# Reading a Nanobody Interface, One Substitution at a Time

One aspartate gives this site its character: it sits on a helix of the target, an acid with hydrophobic neighbours. The target is a STAS domain-containing protein from Planctomycetaceae, and the binder is a nanobody, a single antibody domain that makes contact mainly through three loops, CDR1 to CDR3. Every structure and every effect on binding described here is a model's presumably reasonable guess, not a measurement.

Target sequence: MKTAQETFDVYQSGELCVIGFGDRDPLDISVPDCQDELNRLIEKTGGKALAVDMTGLKLIASGMLGLLASLNRDGVRVMLFNPSEDILEVLDITNLNQLISTHTVEV

Starting binder sequence: DVQLQASGGGSVQAGGSLRLSCVASQNIEDFIILGWYRQVPGSQRERVALIVDDDTSIAGSVEGRFTISRDNAKNSIYLQMNNLKPEDSAVYYCRAVGSREYWGQGTQVTVSS

Predicted complex (target, then binder):
């Protein structure tokens, strides 16, 4: 059985999972596939928090942000690191900033 | 490459209305952010109204007076501007953001008191 993630890279797993999209264009990523892969990661690890590295990402679909926010309702704390101004705008207009925290750190 | 053509500006008396149009050269459903911005000479460009999927956001300074909408069949977004005030005078730019960012050429709105 293959356990590799097709839609994201895992940088750290455990109670805190850290992922990123690498060189992928998040606008080309299947949201249902990413949802399945994230659910498997969280179930396998028992993760309570998910950090998503957004460094260098210009934009991400609002449906993808909605997917990430849905994990919050399942008890997983979701954090985005280094989101672009456009990503912050999407979070604000869709009201997902109530469910997803954002952080800016030096890379 | 995507082109955005803005139109509908002009001169109007305070209290009047204008409708701005922005036509894209390709399907606007391909974009995540669609919106209108405005700029007065010497100032930074400011957000007026945005569409993100089914959600809209209107800047507080124009809330209740301006409405943003789109027509996917015509690849167009619109800004309906009612009860215009002299401080609304600016060049209005449409913007579309997906994999890349695109701006229209701008359309001048001038509101006299």
């Amino acid at each position: 059985m293959k356990t590799a993630q097709e839609t994201f890279d895992v940088y750290q797993s455990g109670e805190l999972c850290v992922i990123g999209f690498g060189d992928r264009d998040p606008l080309d990523i299947s949201v249902p596939d990413c949802q399945d892969e994230l659910n498997r990661l969280i179930e396998k690890t028992g993760g309570k928090a998910l950090a998503v590295d957004m460094t260098g990402l210009k934009l991400i679909a609002s449906g993808m942000l909605g997917l990430l926010a849905s994990l919050n309702r399942d008890g997983v704390r979701v954090m985005l690191f280094n989101p672009s101004e456009d990503i912050l705008e999407v979070l604000d207009i869709t009201n997902l900033n109530q469910l997803i925290s954002t952080h800016t750190v030096e890379v | 490459d995507v082109q955005l053509q803005a139109s509908g500006g002009g001169s109007v008396q305070a209290g009047g209305s204008l409708r701005l149009s922005c036509v894209a050269s390709q399907n606007i459903e391909d974009f995540i952010i669609l919106g209108w911005y405005r700029q007065v000479p010497g100032s930074q460009r400011e957000r007026v109204a945005l569409i993100v999927d089914d959600d809209t956001s209107i800047a507080g300074s124009v809330e209740g007076r301006f409405t943003i909408s789109r027509d996917n069949a015509k690849n167009s977004i619109y800004l309906q501007m009612n009860n215009l005030k002299p401080e609304d005078s600016a060049v209005y730019y449409c913007r579309a953001v997906g994999s890349r960012e695109y701006w229209g050429q701008g359309t001048q709105v001038t509101v006299s008191s």

Residues are numbered sequentially along each chain. The aspartate is target Asp86. In the starting model, binder Arg95 (CDR3) forms a salt bridge with it, while binder Glu101 brings a like charge close. Around it, binder Ile32 and Ile33 (CDR1) and Val97 (CDR3) pack on target Leu59. Binder Val52 (CDR2) covers target Val90 and Ile93, binder Asp53 hydrogen-bonds to target Ser62, and binder Arg47, from the framework, pairs with target Glu89.

Each step below applies one or two substitutions to the best design so far.

## 1. Step 1: I32Y with R100Y

Binder Ile32 packs on target Leu27, Leu59 and Ala61. Arg100, in CDR3, has no lasting contact with the target. The double substitution yields a binder that, compared to the best design so far, is predicted to grip the target far less firmly, so it is set aside. The model finds no dependable placement for either tyrosine. A bulkier, more polar ring may suit the hydrophobic patch under Ile32 poorly, but the two changes are not separated.

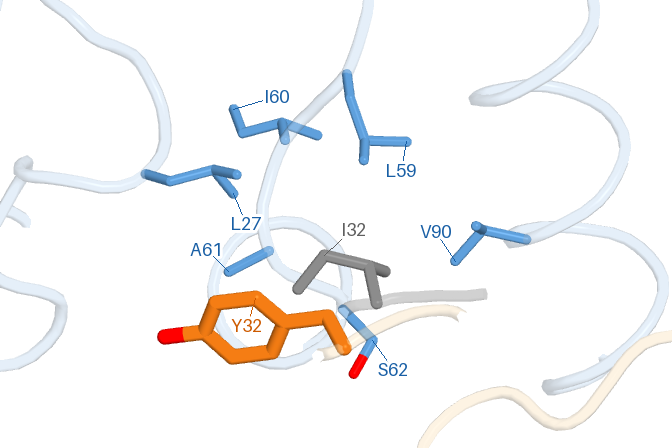
Close-up of I32Y near target Leu27, Leu59 and Ala61, with the old side chain gray, the new one orange and the target's residues blue. In every panel, a dashed line is a polar contact in that particular model; the text counts only contacts that most of the models share.

## 2. Step 2: I32Y with G98A

The same tyrosine now comes with a small change in CDR3, where binder Gly98 only grazes target Leu27 and Leu59. Here is the call for I32Y with G98A: predicted binding is far down, and the best design so far is kept. Again the modelled interface is unreliable. Tyrosine's size and polarity remain a plausible cause, though G98A could contribute.

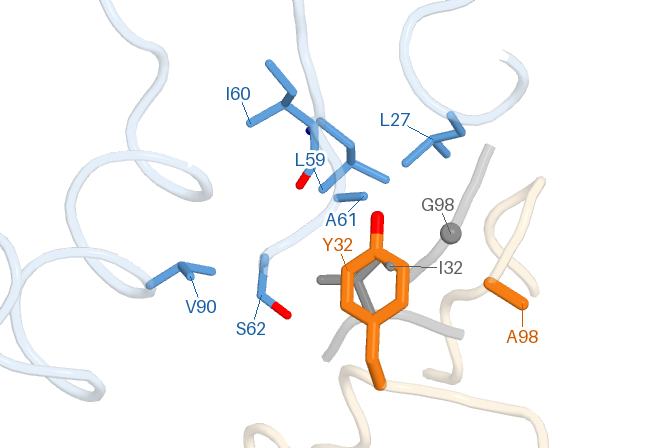
Close-up of I32Y and G98A near target Leu27, Leu59 and Ala61.

## 3. Step 3: I33R with V97P

Binder Ile33 packs on target Leu59, Asp86 and Val90; binder Val97 packs on Leu59. For the variant I33R with V97P, the predicted affinity shows a large loss, and neither substitution is carried forward. No trustworthy contacts emerge for Arg33 or Pro97. Placing a charge where an aliphatic side chain met Leu59 and Val90 is a likely cost, but rigid proline may matter as well.

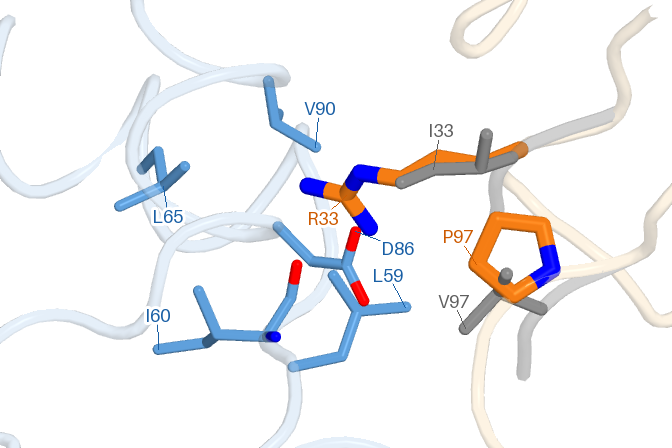
Close-up of I33R and V97P near target Leu59, Asp86 and Val90, with the variant laid onto the earlier design's pose.

## 4. Step 4: V97I

This single substitution lengthens the binder side chain that packs on target Leu59. It seems that V97I, when placed in the best design so far, is strongly unfavorable to predicted binding, and Val97 stays. The model cannot place Ile97 with confidence. Since the hydrophobic character is unchanged, the added bulk is the natural suspect.

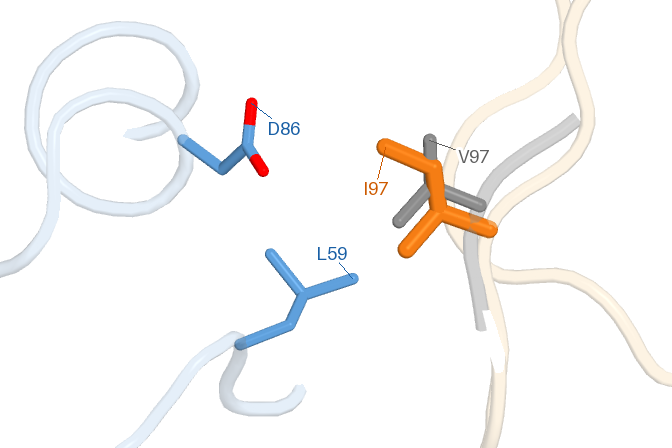
Close-up of V97I near target Leu59 and Asp86.

## 5. Step 5: G98I with S99W

Both positions lie in CDR3 and make only light contact: binder Gly98 with target Leu27 and Leu59, binder Ser99 with target Asp25 and Leu27. Computed for G98I with S99W: much weaker binding to the target. The pair is dropped, its interface left unresolved by the model. Two small residues have become large ones, so crowding is a reasonable inference, without showing which change costs more.

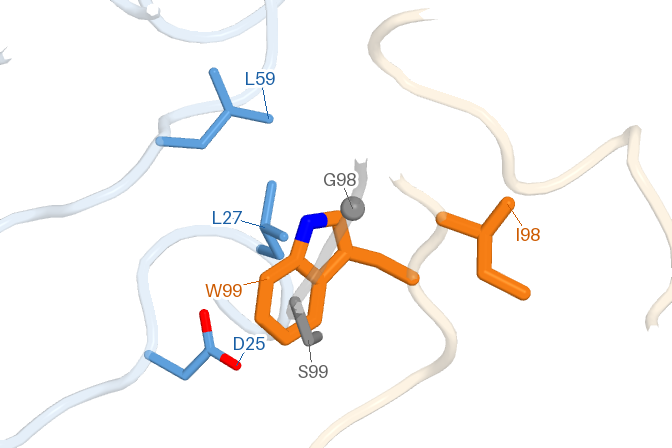
Close-up of G98I and S99W near target Asp25, Leu27 and Leu59, with the variant laid onto the earlier design's pose.

## 6. Step 6: I33F

Here binder Ile33, which packs on target Leu59, Asp86 and Val90, is changed alone. Of the two, the best design so far and the I33F variant, the predicted better binder of the target is the best design so far, by a wide margin. Phe33 gets no credible placement. It is still hydrophobic, so its larger, flat ring probably fits this spot less well than isoleucine.

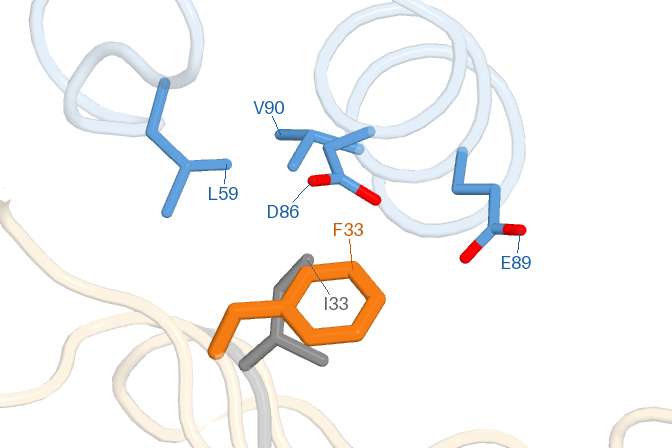
Close-up of I33F near target Leu59, Asp86 and Val90.

## 7. Step 7: S57K

Binder Ser57, in CDR2, packs on target Ile93. S57K yields a binder that, compared to the best design so far, is predicted to grip the target more firmly, and it becomes the new best. Lys57 keeps the contact with Ile93 and adds a salt bridge with target Asp92. As the only change, it supports a simple inference: a positive charge suits this acidic neighbour.

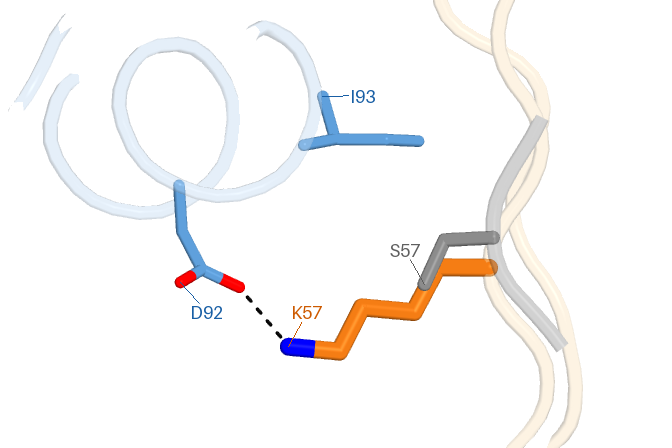
Close-up of S57K near target Asp92 and Ile93.

## 8. Step 8: V52T with G98Y

Binder Val52 packs on target Val90 and Ile93, while Gly98 grazes Leu27 and Leu59. Here is the call for V52T with G98Y: predicted binding is far down, and the S57K design remains the best. No reliable interface is modelled. Threonine brings polarity to a hydrophobic contact and tyrosine brings bulk to a tight one; either could be responsible.

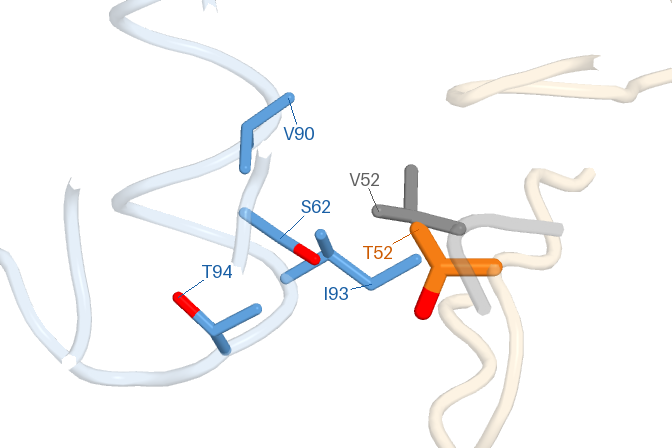
Close-up of V52T near target Ser62, Val90 and Ile93.

## 9. Step 9: D53N with G98V

Binder Asp53 hydrogen-bonds to target Ser62, and Gly98 is again the lightly touching CDR3 residue. For the variant D53N with G98V, the predicted affinity shows a large loss, so both original residues stay. The model gives no firm position for either newcomer. Asparagine removes a negative charge and valine adds bulk, but the contacts cannot say which matters.

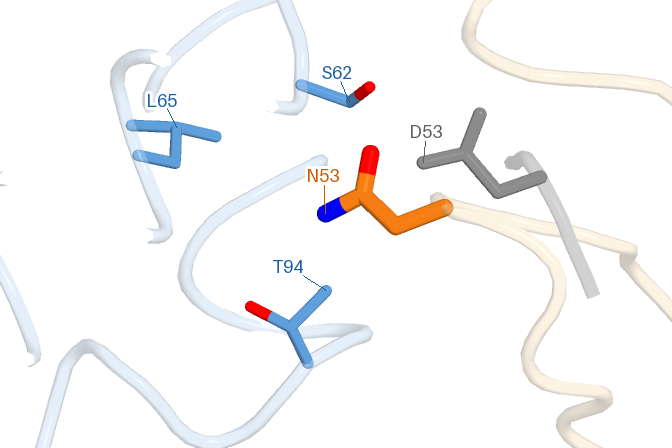
Close-up of D53N near target Ser62, Leu65 and Thr94.

## 10. Step 10: I32Y with V52F

Two aliphatic residues become aromatic: binder Ile32, on target Leu27, Leu59 and Ala61, and binder Val52, on Val90 and Ile93. It seems that I32Y with V52F, when placed in the best design so far, is strongly unfavorable to predicted binding, and it is rejected. This time the contacts can be read. Tyr32 loses Ala61; Phe52 gains Ser62 but loses Ile93; Val97 lets go of Leu59. Arg47 gains a salt bridge with Asp92. Poorer hydrophobic packing may be the cost, though these contacts alone hardly explain so large a drop.

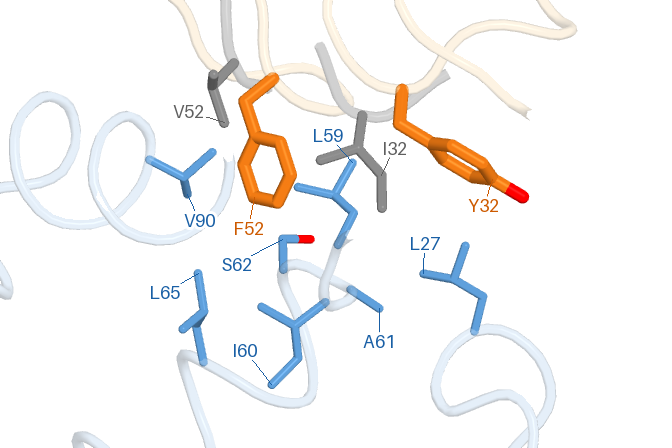
Close-up of I32Y and V52F near target Leu27, Leu59, Ala61 and Val90.

## 11. Step 11: I32V with G98A

Binder Ile32, on target Leu27, Leu59 and Ala61, is trimmed slightly, while Gly98, grazing Leu27 and Leu59, gains a methyl group. Computed for I32V with G98A: tighter binding to the target. The pair is carried forward. Val32 packs only on Leu59, Ala98 adds a faint touch on Lys58, and binder Glu101 sits near like-charged Asp86. That list does not explain a gain; one can say only that both small aliphatic residues are tolerated together.

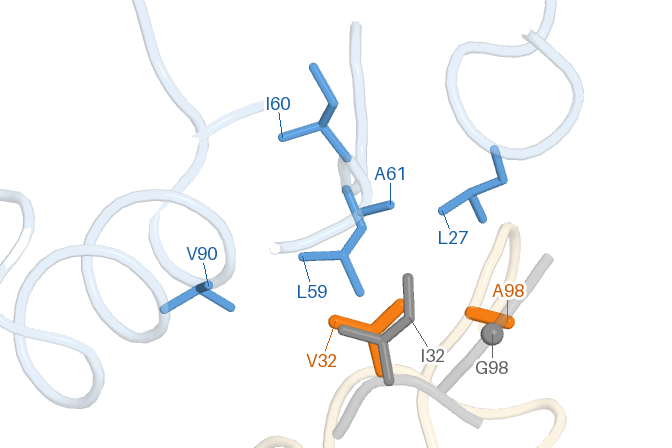
Close-up of I32V and G98A near target Leu27, Leu59 and Ala61.

## 12. Step 12: I33L with R95E

Binder Ile33 packs on target Leu59, Asp86 and Val90. Binder Arg95 pairs with Asp86, although like-charged target Lys58 is close. Of the two, the best design so far and the I33L with R95E variant, the predicted better binder of the target is, by far, the best design so far. The variant's contacts are not dependable. R95E puts a negative charge where a positive one met Asp86, a probable cost, but the share due to I33L is unknown.

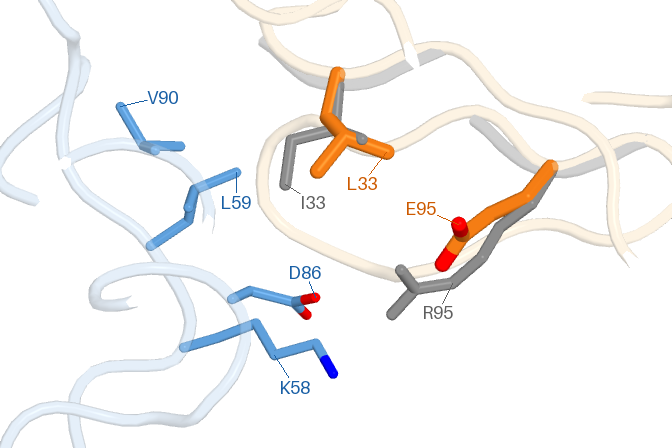
Close-up of I33L and R95E near target Lys58, Leu59, Asp86 and Val90, with the variant laid onto the earlier design's pose.

## 13. Step 13: D55P with K57G

Both residues are in CDR2. Binder Asp55 packs on target Ile93; Lys57 does too, and holds the salt bridge with Asp92. D55P with K57G yields a binder that, compared to the best design so far, is predicted to grip the target far less firmly, so it goes no further. The modelled placement is uncertain. Glycine has no side chain to pair with Asp92, which probably hurts, while proline's part is unresolved.

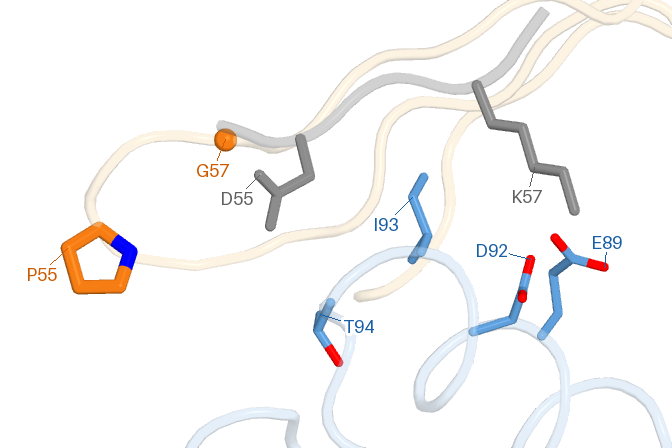
Close-up of D55P and K57G near target Asp92, Ile93 and Thr94, with the variant laid onto the earlier design's pose.

## 14. Step 14: D55F with V97A

Binder Asp55 packs on target Ile93, and binder Val97 on Lys58 and Leu59. Here is the call for D55F with V97A: predicted binding is up, and the variant becomes the best design so far. Phe55 packs on both Ile93 and Thr94, Ala97 only grazes Leu59, and Val32 regains Leu27. Glu101 loses a salt bridge with Lys58, while Arg95 no longer sits near that lysine. The broader hydrophobic contact of Phe55 is a plausible source of the gain, though V97A came with it.

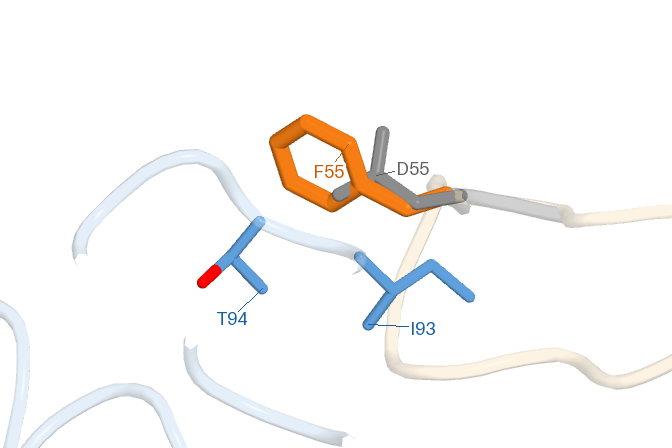
Close-up of D55F near target Ile93 and Thr94.

## 15. Step 15: K57I with E101Q

Binder Lys57 pairs with target Asp92 and packs on Ile93; binder Glu101 packs on Lys58, close to like-charged Asp86. For the variant K57I with E101Q, the predicted affinity shows a large loss, and both charged residues are retained. The binder is modelled in a different pose: Ile57 packs on target Gln12 and Leu16, while Gln101 packs on Glu106 and hydrogen-bonds to it through its backbone. Isoleucine cannot pair with Asp92, which may help to explain the loss of the original pose.

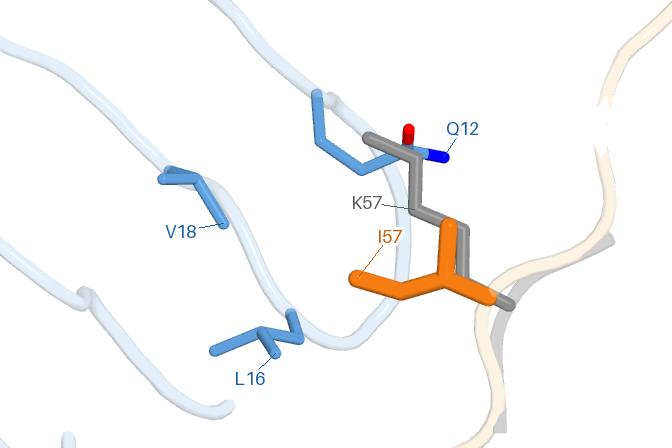
Close-up of K57I near target Gln12, Leu16 and Val18, with the earlier binder laid onto the variant's pose.

## 16. Step 16: V32G with F55S

Binder Val32 packs on target Leu27 and Leu59, and Phe55 on Ile93 and Thr94. It seems that V32G with F55S, when placed in the best design so far, is strongly unfavorable to predicted binding, so Val32 and Phe55 stay. Gly32 only brushes Leu59, and Ser55 keeps Ile93 but loses Thr94. Glu101 regains its salt bridge with Lys58, evidently without making up the difference. Lost hydrophobic surface at both positions is the likely reason.

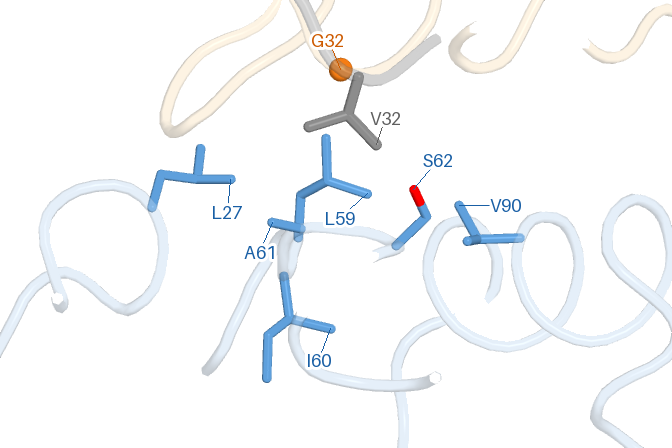
Close-up of V32G near target Leu27, Leu59 and Ala61.

## The best design overall

The best design is the one reached at Step 14, carrying I32V, D55F, S57K, V97A and G98A. It is predicted to bind far better than the starting design, through a confidently modelled interface.

Final binder sequence: DVQLQASGGGSVQAGGSLRLSCVASQNIEDFVILGWYRQVPGSQRERVALIVDDFTKIAGSVEGRFTISRDNAKNSIYLQMNNLKPEDSAVYYCRAAASREYWGQGTQVTVSS

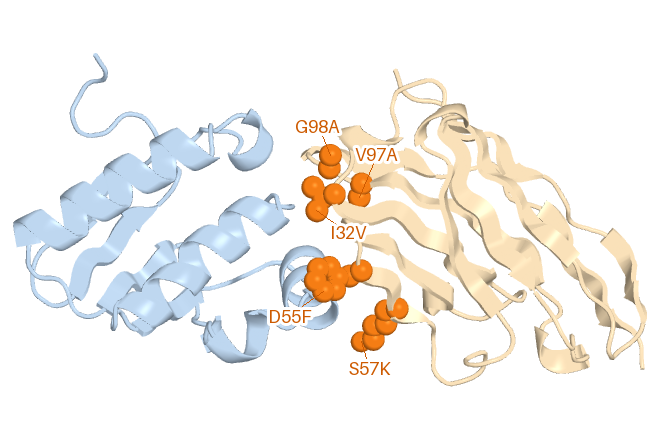
The whole final complex, with the target pale blue, the binder pale orange and the side chains that differ from the start shown as orange spheres.

## What this target wants from a binder

The predictions favor a hydrophobic core edged with well-placed charge. Against target Leu27 and Leu59, binder position 32 does best with a mid-sized aliphatic residue: valine is accepted, while tyrosine fails in three pairings and glycine in one. Position 33 favors isoleucine; phenylalanine alone is costly, and arginine and leucine fail in company. Valine at 52 is the safe choice over Val90 and Ile93, though neither alternative was tested alone.

Charge should answer the target's acids. Lysine at 57, facing Asp92, has the clearest support, since it helped as a single change. Arginine at 95, facing Asp86, and Asp53, bonded to Ser62, are best kept, with less certainty because their replacements came in pairs. Phenylalanine at 55 looks useful over Ile93 and Thr94, with the same reservation.

In CDR3, the predictions favor staying small. Isoleucine at 97 is costly by itself, whereas alanine is accepted alongside D55F. At 98, alanine is accepted with I32V, while every variant with a larger residue there fails. What to avoid, then, is bulk near Leu59, polarity in the hydrophobic core, and the loss of positive charge opposite Asp86 and Asp92.